Interviewer: A tryptophan, the bulkiest residue of the site, sits on a mostly helical face of our target, a GNAT acetyltransferase domain-containing protein from Microbulbifer.

The target sequence is: MIRRLITSDAERLQRLWMDTFSQAHPSLPLCYWRARLPDLHRCWGEETVLVYCSGGTDRADGMIATSKGGELTCLFVARALQGTGAGSDLLSGVLGTQPWLSVCVLEENLGARYFFQRHGFREHERRYCPVARQDQLLMHRAGRRSNLRTRA

The 73-residue minibinder starts as: MSAADMSPEEREAYEVLLLYLFSQLDRNPDAPESFRRHAEAKIEEGERRLGAEAMRRLRKEAEAYAEKYGFRR

Co-folded model of the target and the binder:
């Protein structure tokens, strides 16, 4: 089930965000992400913020945020839900709302890079990120067409 | 609930959540009742878990929290 963010989701989403981002970024430890919790808090104020709830529950198990300009500022799902379609469901919730979408993904986050490529995103630019000591990939796609992840 | 229920790392993240909640209450006096109720309940929980001195410190720090990190309501 996809729904809008509510305040009671906050504590769990913080834990999930730190857990998933530290796992996805082997070179950036948990303390790095904990120090960036204000970035997650900023995402809660974005134009569109949706939450994924596992069937039969009201519990927040994932989140997506998009800015007014079509930037995906945040996307994550609980580890147990990765590979189950939960991230695709969240992305589908925002695809029809924007002329096109963009996202920044760190080079080492192989799972996210694959996920976005499967959903029609293409790398537009790479820039070195001194703080993370790796390239940051800017990826984008058209948002109004159903550009589904048909496997090749 | 006691400090023994949280690792130092868990406590740090909990304190950051409280900073966020205090800052949002300070910046949004007309916030929806559901937000206020949840934030106040979490703050009451924080008083029990962290103690009054820690909560006074966090309330003071929250004044600058949103400005320092530039996030929205």
């Amino acid at each position: 089930m996809i729904r809008r963010l509510i305040t009671s989701d906050a504590e769990r989403l913080q834990r999930l965000w730190m857990d998933t981002f530290s796992q996805a970024h082997p070179s950036l430890p948990l303390c790095y992400w904990r120090a960036r919790l204000p970035d997650l808090h900023r995402c809660w104020g974005e134009e569109t913020v949706l939450v994924y709830c596992s069937g039969g529950t009201d519990r927040a198990d994932g989140m997506i945020a998009t800015s007014k300009g079509g930037e995906l500022t945040c996307l994550f799902v609980a580890r147990a839900l990765q590979g189950t379609g939960a991230g695709s469901d969240l992305l589908s919730g925002v695809l029809g709302t924007q002329p096109w979408l963009s996202v920044c993904v760190l080079e080492e986050n192989l799972g996210a890079r694959y996920f976005f490529q499967r959903h029609g995103f293409r790398e537009h630019e790479r820039r070195y990120c001194p703080v993370a000591r790796q390239d940051q990939l800017l990826m984008h796609r058209a948002g109004r067409r159903s550009n589904l992840r048909t496997r090749a | 609930m006691s400090a023994a229920d949280m690792s130092p790392e868990e406590r740090e993240a909990y304190e950051v959540l409280l900073l966020y909640l205090f800052s949002q209450l300070d910046r949004n006096p007309d916030a929806p009742e559901s937000f206020r109720r949840h934030a106040e309940a979490k703050i009451e929980e924080g008083e029990r878990r962290l103690g009054a001195e820690a909560m006074r410190r966090l309330r003071k720090e929250a004044e600058a929290y949103a400005e320092k990190y530039g996030f929205r309501r």

How does it meet that tryptophan?

Designer: Binder Y20 rests against it, W44, and against target H41. The binder's first helix runs along the site, flanked by contacts from its second and third helices and its tail. Every structure and binding effect here is computed, not measured. Each mutant is compared with the parent sequence, meaning the best design so far.

Interviewer: Take A13N/F71M. Binder A13, in the first helix, touches target M18 and makes a backbone hydrogen bond with Q14, while the tail's F71 lies against target R42. How does the mutant compare?

Designer: It is predicted to bind far worse, with no reliable placement on the target. A polar asparagine may suit M18 poorly, but either substitution could be responsible.

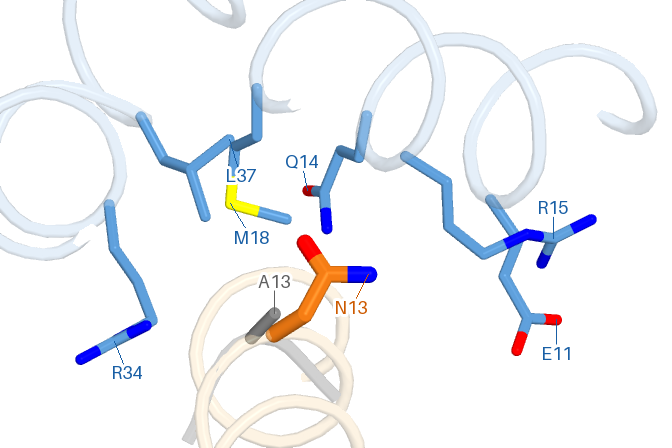
A13N is overlaid on the parent pose near target Q14 and M18, with the old side chain gray, the new one orange and target residues blue. Each close-up shows one of several predicted models, with close polar atoms joined by dashes; only those that persist from model to model count as bonds in the text.

Interviewer: Binder Q24, further along the first helix, has no lasting contact with the target. Does Q24F make binding less effective?

Designer: Yes, much less, by prediction. No dependable complex emerges, and the contacts don't explain why.

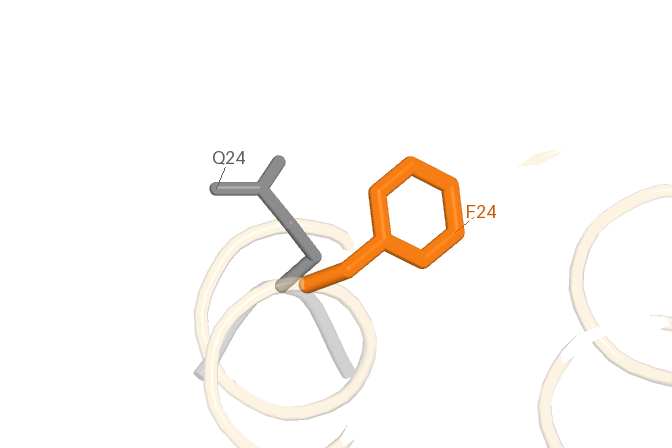
Q24F is overlaid on the parent pose, with no target residue near enough to draw.

Interviewer: In R49H/Y69K, the second helix's R49 only grazes target E11. The tail's Y69 leans on target P38 and makes a backbone hydrogen bond with R42. Is affinity lost?

Designer: Yes, the predicted loss is large, and the binder's position becomes uncertain. Lysine removes a ring and brings positive charge near target R42, which may hurt, though R49H could contribute.

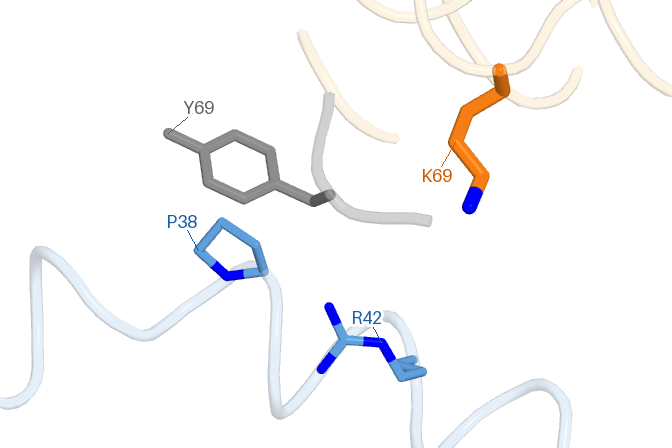
Y69K is overlaid on the parent pose beside target P38 and R42.

Interviewer: What happens to affinity when A13F replaces that small binder alanine beside target Q14 and M18?

Designer: Predicted affinity rises sharply, and this becomes the parent sequence. F13 spreads across target E11, Q14, R15 and M18, and binder L17 gains target A10. The ring probably fills space that alanine leaves empty, lying against methionine and the carbon stems of the polar side chains. That apparently outweighs losing binder E12's salt bridge to target R34 and binder Y69's hydrogen bond to target R42.

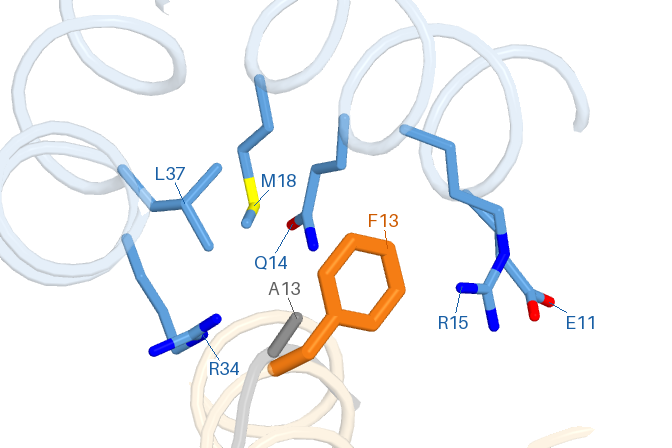
A13F is shown among target E11, Q14, R15 and M18.

Interviewer: Consider Q24F/F35E/G70P. Binder Q24 has no steady partner, F35 in the second helix rests on target T7, and the tail's G70 makes a backbone hydrogen bond with target R42. How does binding compare?

Designer: It is predicted to be better, and all three carry forward. F24 reaches target T7. E35 forms a salt bridge with target R4, lies against I6 and T7, and hydrogen-bonds with T7's backbone. A carboxylate plausibly suits the start of that target helix, where backbone NH groups lack partners. P70 makes only glancing contact, and binder F71 moves from target R42 to W44. Credit can't be divided, but the earlier Q24F result suggests that F24 depends on its context.

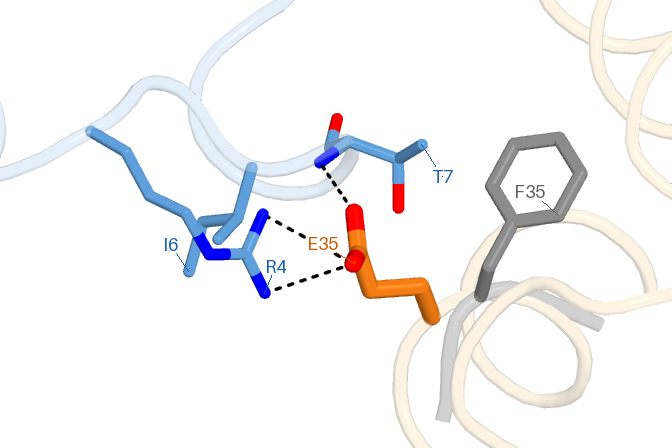
F35E is shown beside target R4, I6 and T7.

Interviewer: Binder R72, in the tail, now just brushes target G45. Does R72Q make the binder less effective?

Designer: No, it is modelled as about equally effective, so the parent stays. Glutamine brushes G45 too, suggesting that the charge contributes little here.

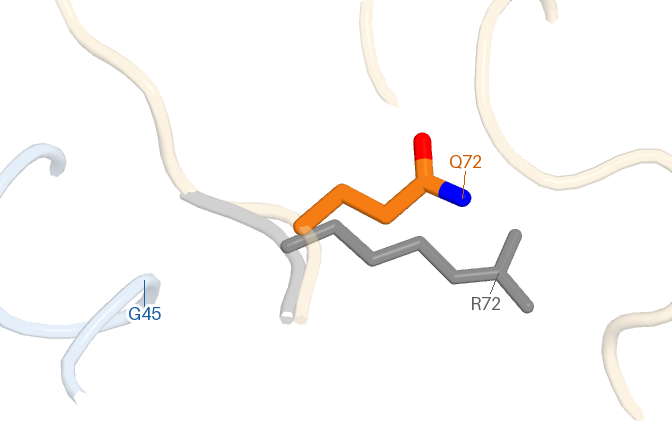
R72Q is shown near target G45.

Interviewer: In H38T/K68W, the second helix's H38 sits against target S8, and the third helix's K68 skims target R42. Does this mutant lose affinity?

Designer: Yes, a great deal, in the prediction. T38 still meets S8, and W68 hardly reaches R42. Elsewhere, binder E35 loses its salt bridge to target R4 and rearranges its hydrogen bonding with T7, while binder F71 leaves target W44. The damage may be indirect, and neither substitution can be singled out.

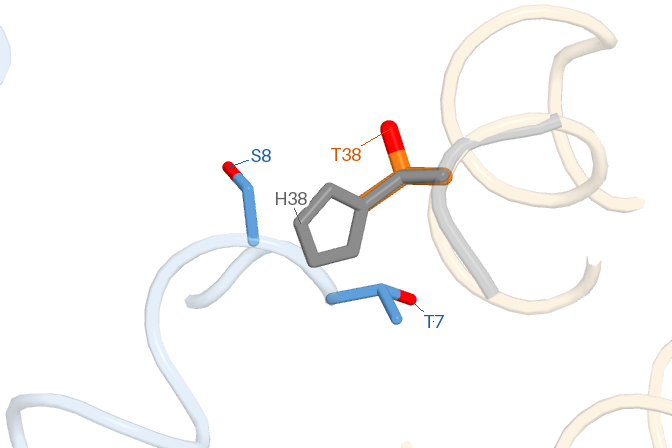
H38T is shown beside target T7 and S8.

Interviewer: F13Y adds a hydroxyl to the binder ring covering target E11, Q14, R15 and M18. What happens to affinity?

Designer: Computed affinity falls steeply. Y13 hydrogen-bonds to target Q14 and the backbone of E11 and R15, and touches L37, but no longer rests on M18. Binder E35 also loses target R4, and binder F71 loses target W44. Accommodating the hydroxyl probably pulls the ring from its seat, so new hydrogen bonds needn't mean a better fit.

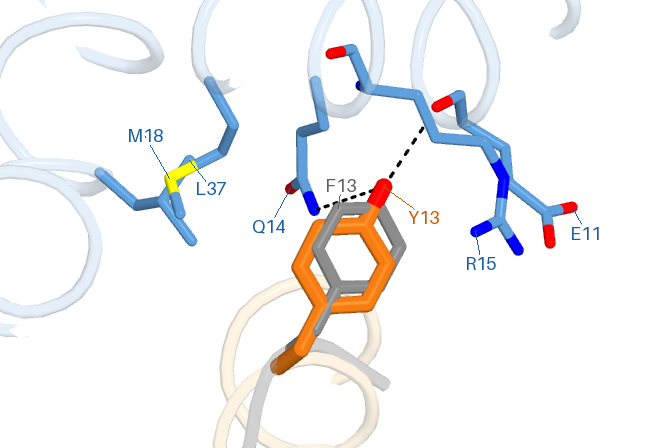
F13Y is shown among target E11, Q14, R15, M18 and L37.

Interviewer: E12Q/E35H removes two binder acids. E12, in the first helix, lies against target R34, and E35 engages target R4, I6 and T7. How does it compare?

Designer: It is predicted to bind worse. Q12 keeps R34, but H35 retains only I6, without the salt bridge or hydrogen bonds. That points toward position 35, though it isn't isolated.

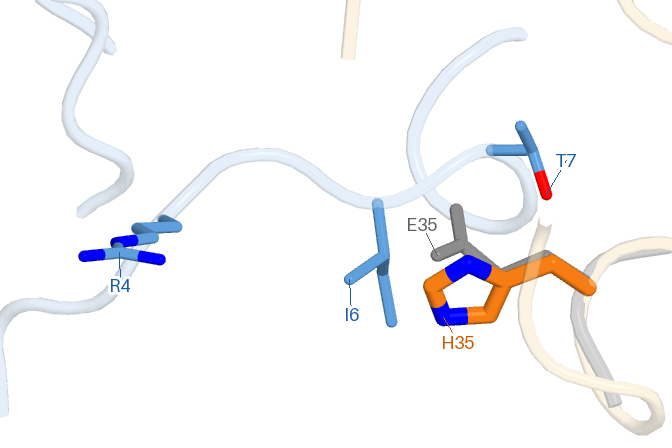
E35H is shown near target R4, I6 and T7.

Interviewer: Binder L17 sits mid-helix against target A10, E11 and Q14. Does L17Y make binding less effective?

Designer: Yes, far less, according to the prediction. Y17 keeps A10 and E11 but loses Q14. Target E11 also loses its contact with binder F13 and its salt bridge with binder K42. Tyrosine is probably too bulky here and disturbs its neighbours.

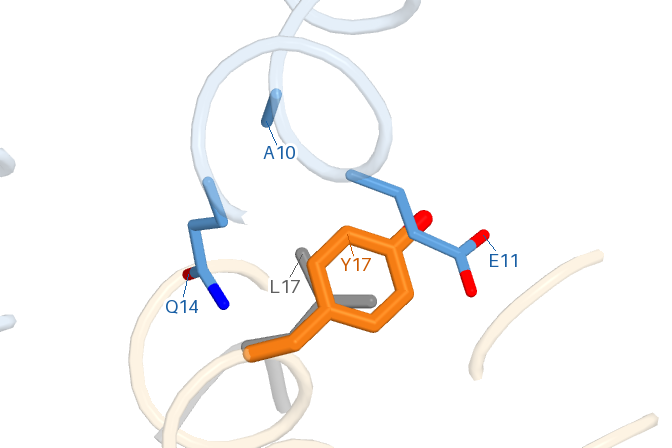
L17Y is shown beside target A10, E11 and Q14.

Interviewer: E35L puts leucine in place of the binder glutamate that meets target R4, I6 and T7. Is affinity lost?

Designer: Yes, the expected loss is large, and no convincing arrangement remains. Leucine is similar in size but can form neither side-chain hydrogen bonds nor a salt bridge, so the carboxylate likely matters.

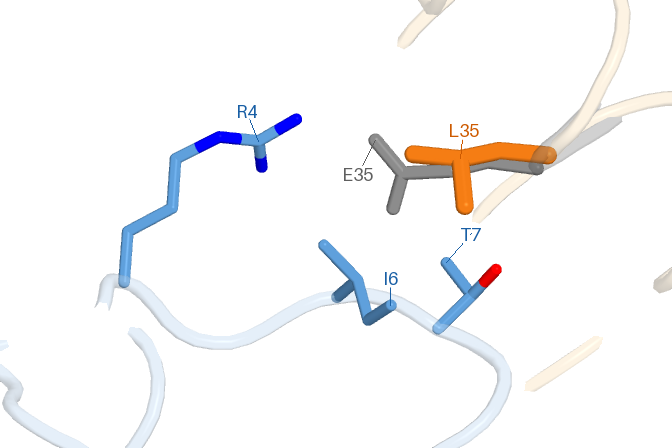
E35L is overlaid on the parent pose near target R4, I6 and T7.

Interviewer: L17G/E35H changes both the binder leucine on target A10, E11 and Q14 and the glutamate at target R4, I6 and T7. What happens to affinity?

Designer: It is predicted to plunge, leaving no trustworthy pose. Glycine removes the packing side chain and tends to loosen helices, while histidine lacks the negative charge. Both may contribute.

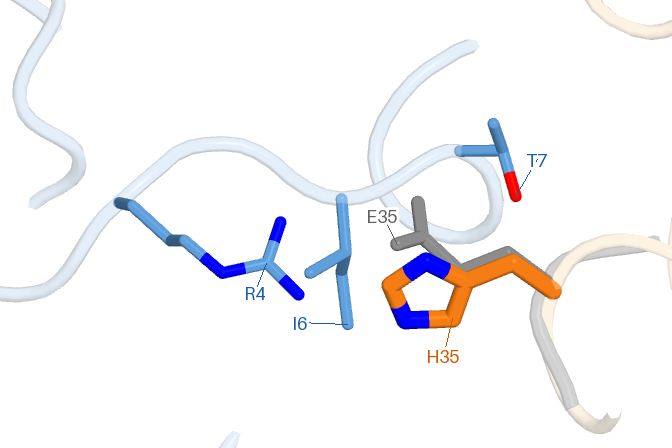
E35H, from the L17G/E35H mutant, is overlaid on the parent pose near target R4, I6 and T7.

Interviewer: In E9I/L17A/K42M, the first helix's E9 touches target R34, L17 covers target A10, E11 and Q14, and the second helix's K42 pairs with target E11. How does binding compare?

Designer: Far worse, by prediction, and the binder has no settled position. Shrinking the leucine and neutralizing the lysine would strip partners from target E11, a plausible cause, although E9I may share the blame.

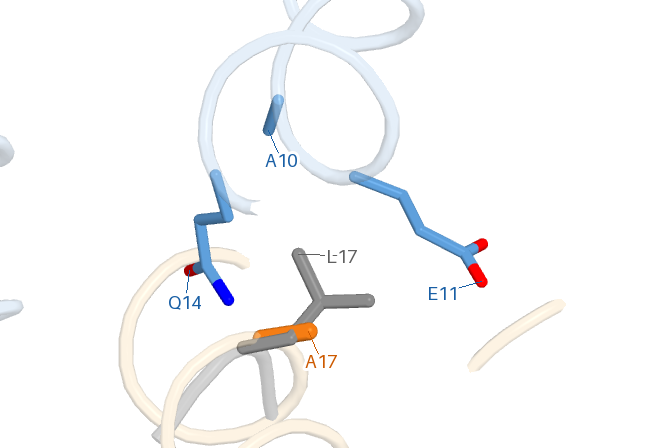
L17A is overlaid on the parent pose beside target A10, E11 and Q14.

Interviewer: Y20F/L21F alters neighbours in the first helix. Y20 lies against target A10, H41 and W44, and L21 has no consistent target contact. Is the binder less effective?

Designer: No, it is predicted to be more effective, and becomes the parent sequence. F20 keeps the same partners, so the hydroxyl seems dispensable, and F21 reaches target T7 and A10. In the tail, F71 and R73 pick up target L5, the arginine through a hydrogen bond to its backbone, despite nearing the like-charged target R4. Broader nonpolar coverage probably helps, but neither substitution is tested alone.

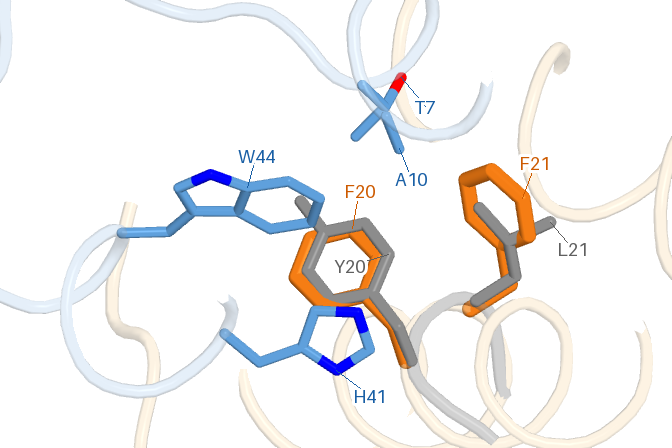
Y20F/L21F is shown with target T7, A10, H41 and W44.

Interviewer: E35F restores the original binder residue. In this parent, E35 lies against target I6 and T7 and hydrogen-bonds with T7's backbone, without the R4 salt bridge. Does the mutant lose affinity?

Designer: Yes, predicted affinity drops. F35 still touches I6 and T7 but lacks the hydrogen bonds. Although binder H38 gains one to target T7, binder F21 loses T7 and binder K42 loses its salt bridge to target E11. Packing alone apparently can't replace the glutamate's polar contacts.

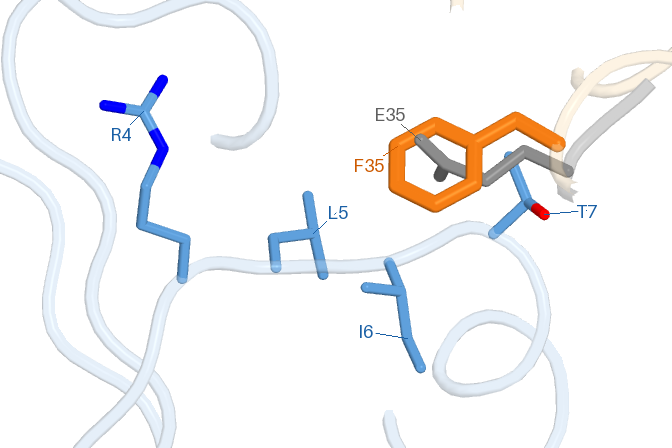
E35F is shown beside target R4, L5, I6 and T7.

Interviewer: In E12R/Y69H, binder E12 rests on target R34, and binder Y69 on target P38 and R42. What happens to affinity?

Designer: It falls heavily in the model. R12 leaves R34 and merely grazes P38, while H69 keeps only R42. The disturbance spreads, with binder F13 losing target E11 and binder F20 losing target H41. Repulsion between arginines and a smaller ring at 69 are both plausible causes.

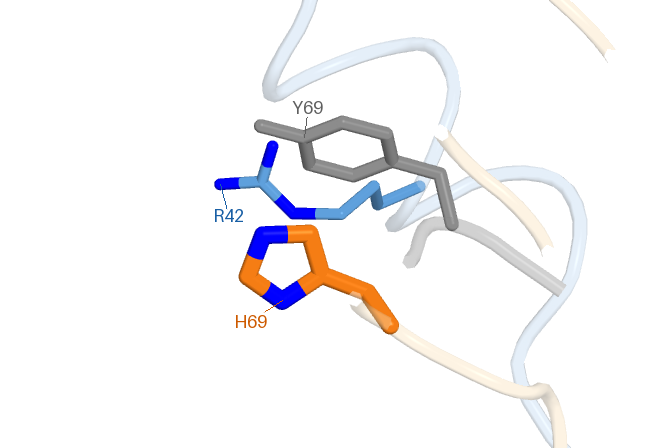
Y69H is shown beside target R42, with the old binder overlaid on the new pose.

Interviewer: E12K/Y69F changes those same binder residues, which face target R34 and the P38 and R42 pair. How does it compare?

Designer: It is predicted to bind worse, though less severely. K12 still touches R34, and F69 keeps R42 but loses P38. Both mutants put positive charge near R34 and give up the P38 contact at 69, so those effects can't be separated.

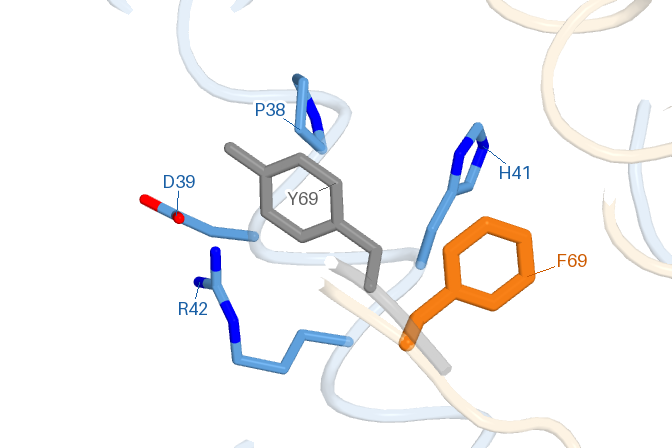
Y69F is shown near target P38, D39, H41 and R42.

Interviewer: F13L/V16P falls within the first helix, where F13 covers target E11, Q14, R15 and M18, and V16 touches target L37 and P38. Is binding less effective?

Designer: Yes, much less in the prediction, and the binder shifts. L13 meets M18 and R34 and makes a backbone hydrogen bond with Q14, but gives up E11 and R15. P16 keeps only L37. Binder E12 regains its salt bridge to target R34, without rescuing the mutant. Leucine covers less than the ring, and proline probably distorts the helix, so either could be responsible.

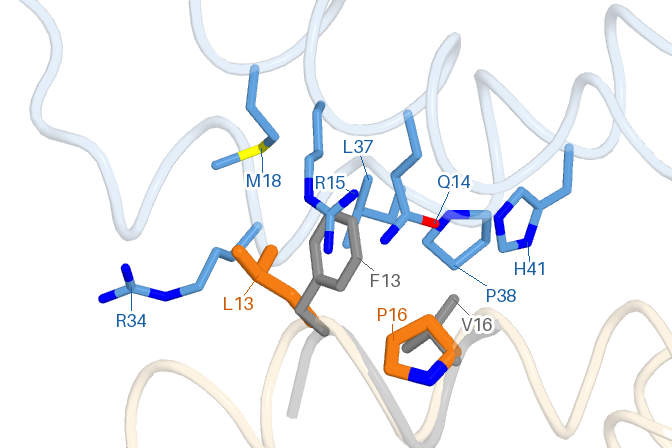
F13L/V16P is shown with target Q14, R15, M18, R34, L37 and P38.

Interviewer: F20N replaces the binder ring that lies against target A10, H41 and W44. Is affinity lost?

Designer: Yes, the predicted loss is large, with no credible docking. A small polar amide probably can't cover the target's histidine and tryptophan as tyrosine and phenylalanine do.

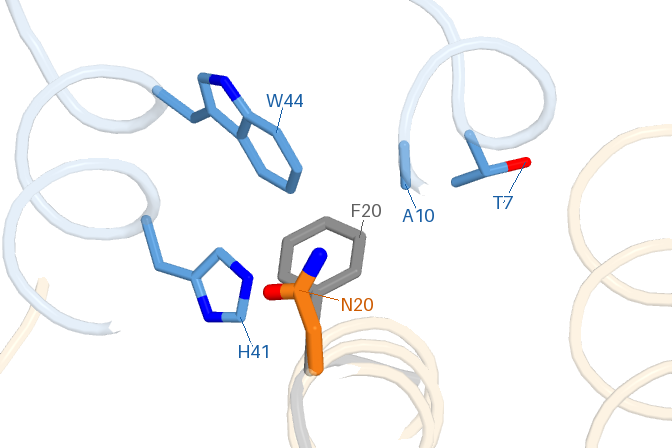
F20N is overlaid on the parent pose near target T7, A10, H41 and W44.

Interviewer: Which design comes out best overall?

Designer: The one carrying A13F/Y20F/L21F/Q24F/F35E/G70P. Its interface is modelled with confidence, and it is predicted to bind far better than the starting design.

Its sequence is: MSAADMSPEEREFYEVLLLFFFSFLDRNPDAPESERRHAEAKIEEGERRLGAEAMRRLRKEAEAYAEKYPFRR

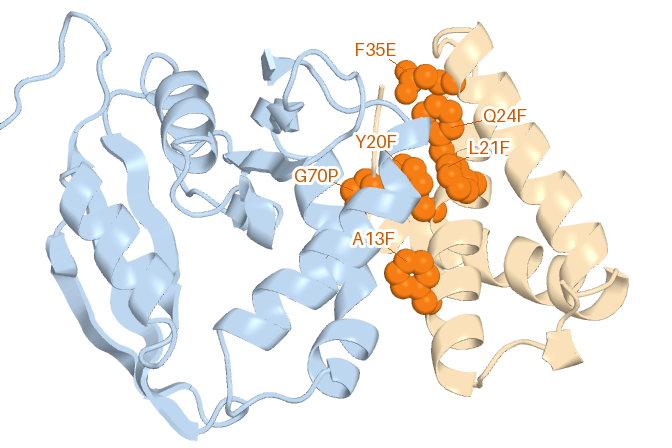
The whole final complex shows the target in pale blue, the binder in pale orange and the side chains that differ from the start as orange spheres.

Interviewer: So what does this target want from a binder?

Designer: The predictions favor a largely nonpolar first helix with polar contacts alongside. On that helix, they favor phenylalanine at 13 over target Q14, R15 and M18, leucine at 17 against target A10 and E11, and an aromatic ring at 20 against target H41 and W44. Phenylalanines at 21 and 24 extend the cover to target T7, though each is supported only in combination.

On the second helix, they favor glutamate at 35, hydrogen-bonding to target T7's backbone. The best design also keeps binder K42 paired with target E11, acids at 9 and 12 near target R34, and Y65 and Y69 on target P38, although their individual worth is unresolved. Position 72 tolerates glutamine.

The predictions argue against tyrosine at 13 or 17, asparagine at 20, and nonpolar replacements at 35. More tentatively, since these come with other substitutions, they disfavor shrinking 17, proline at 16, positive charge at 12 and replacing the tyrosine at 69.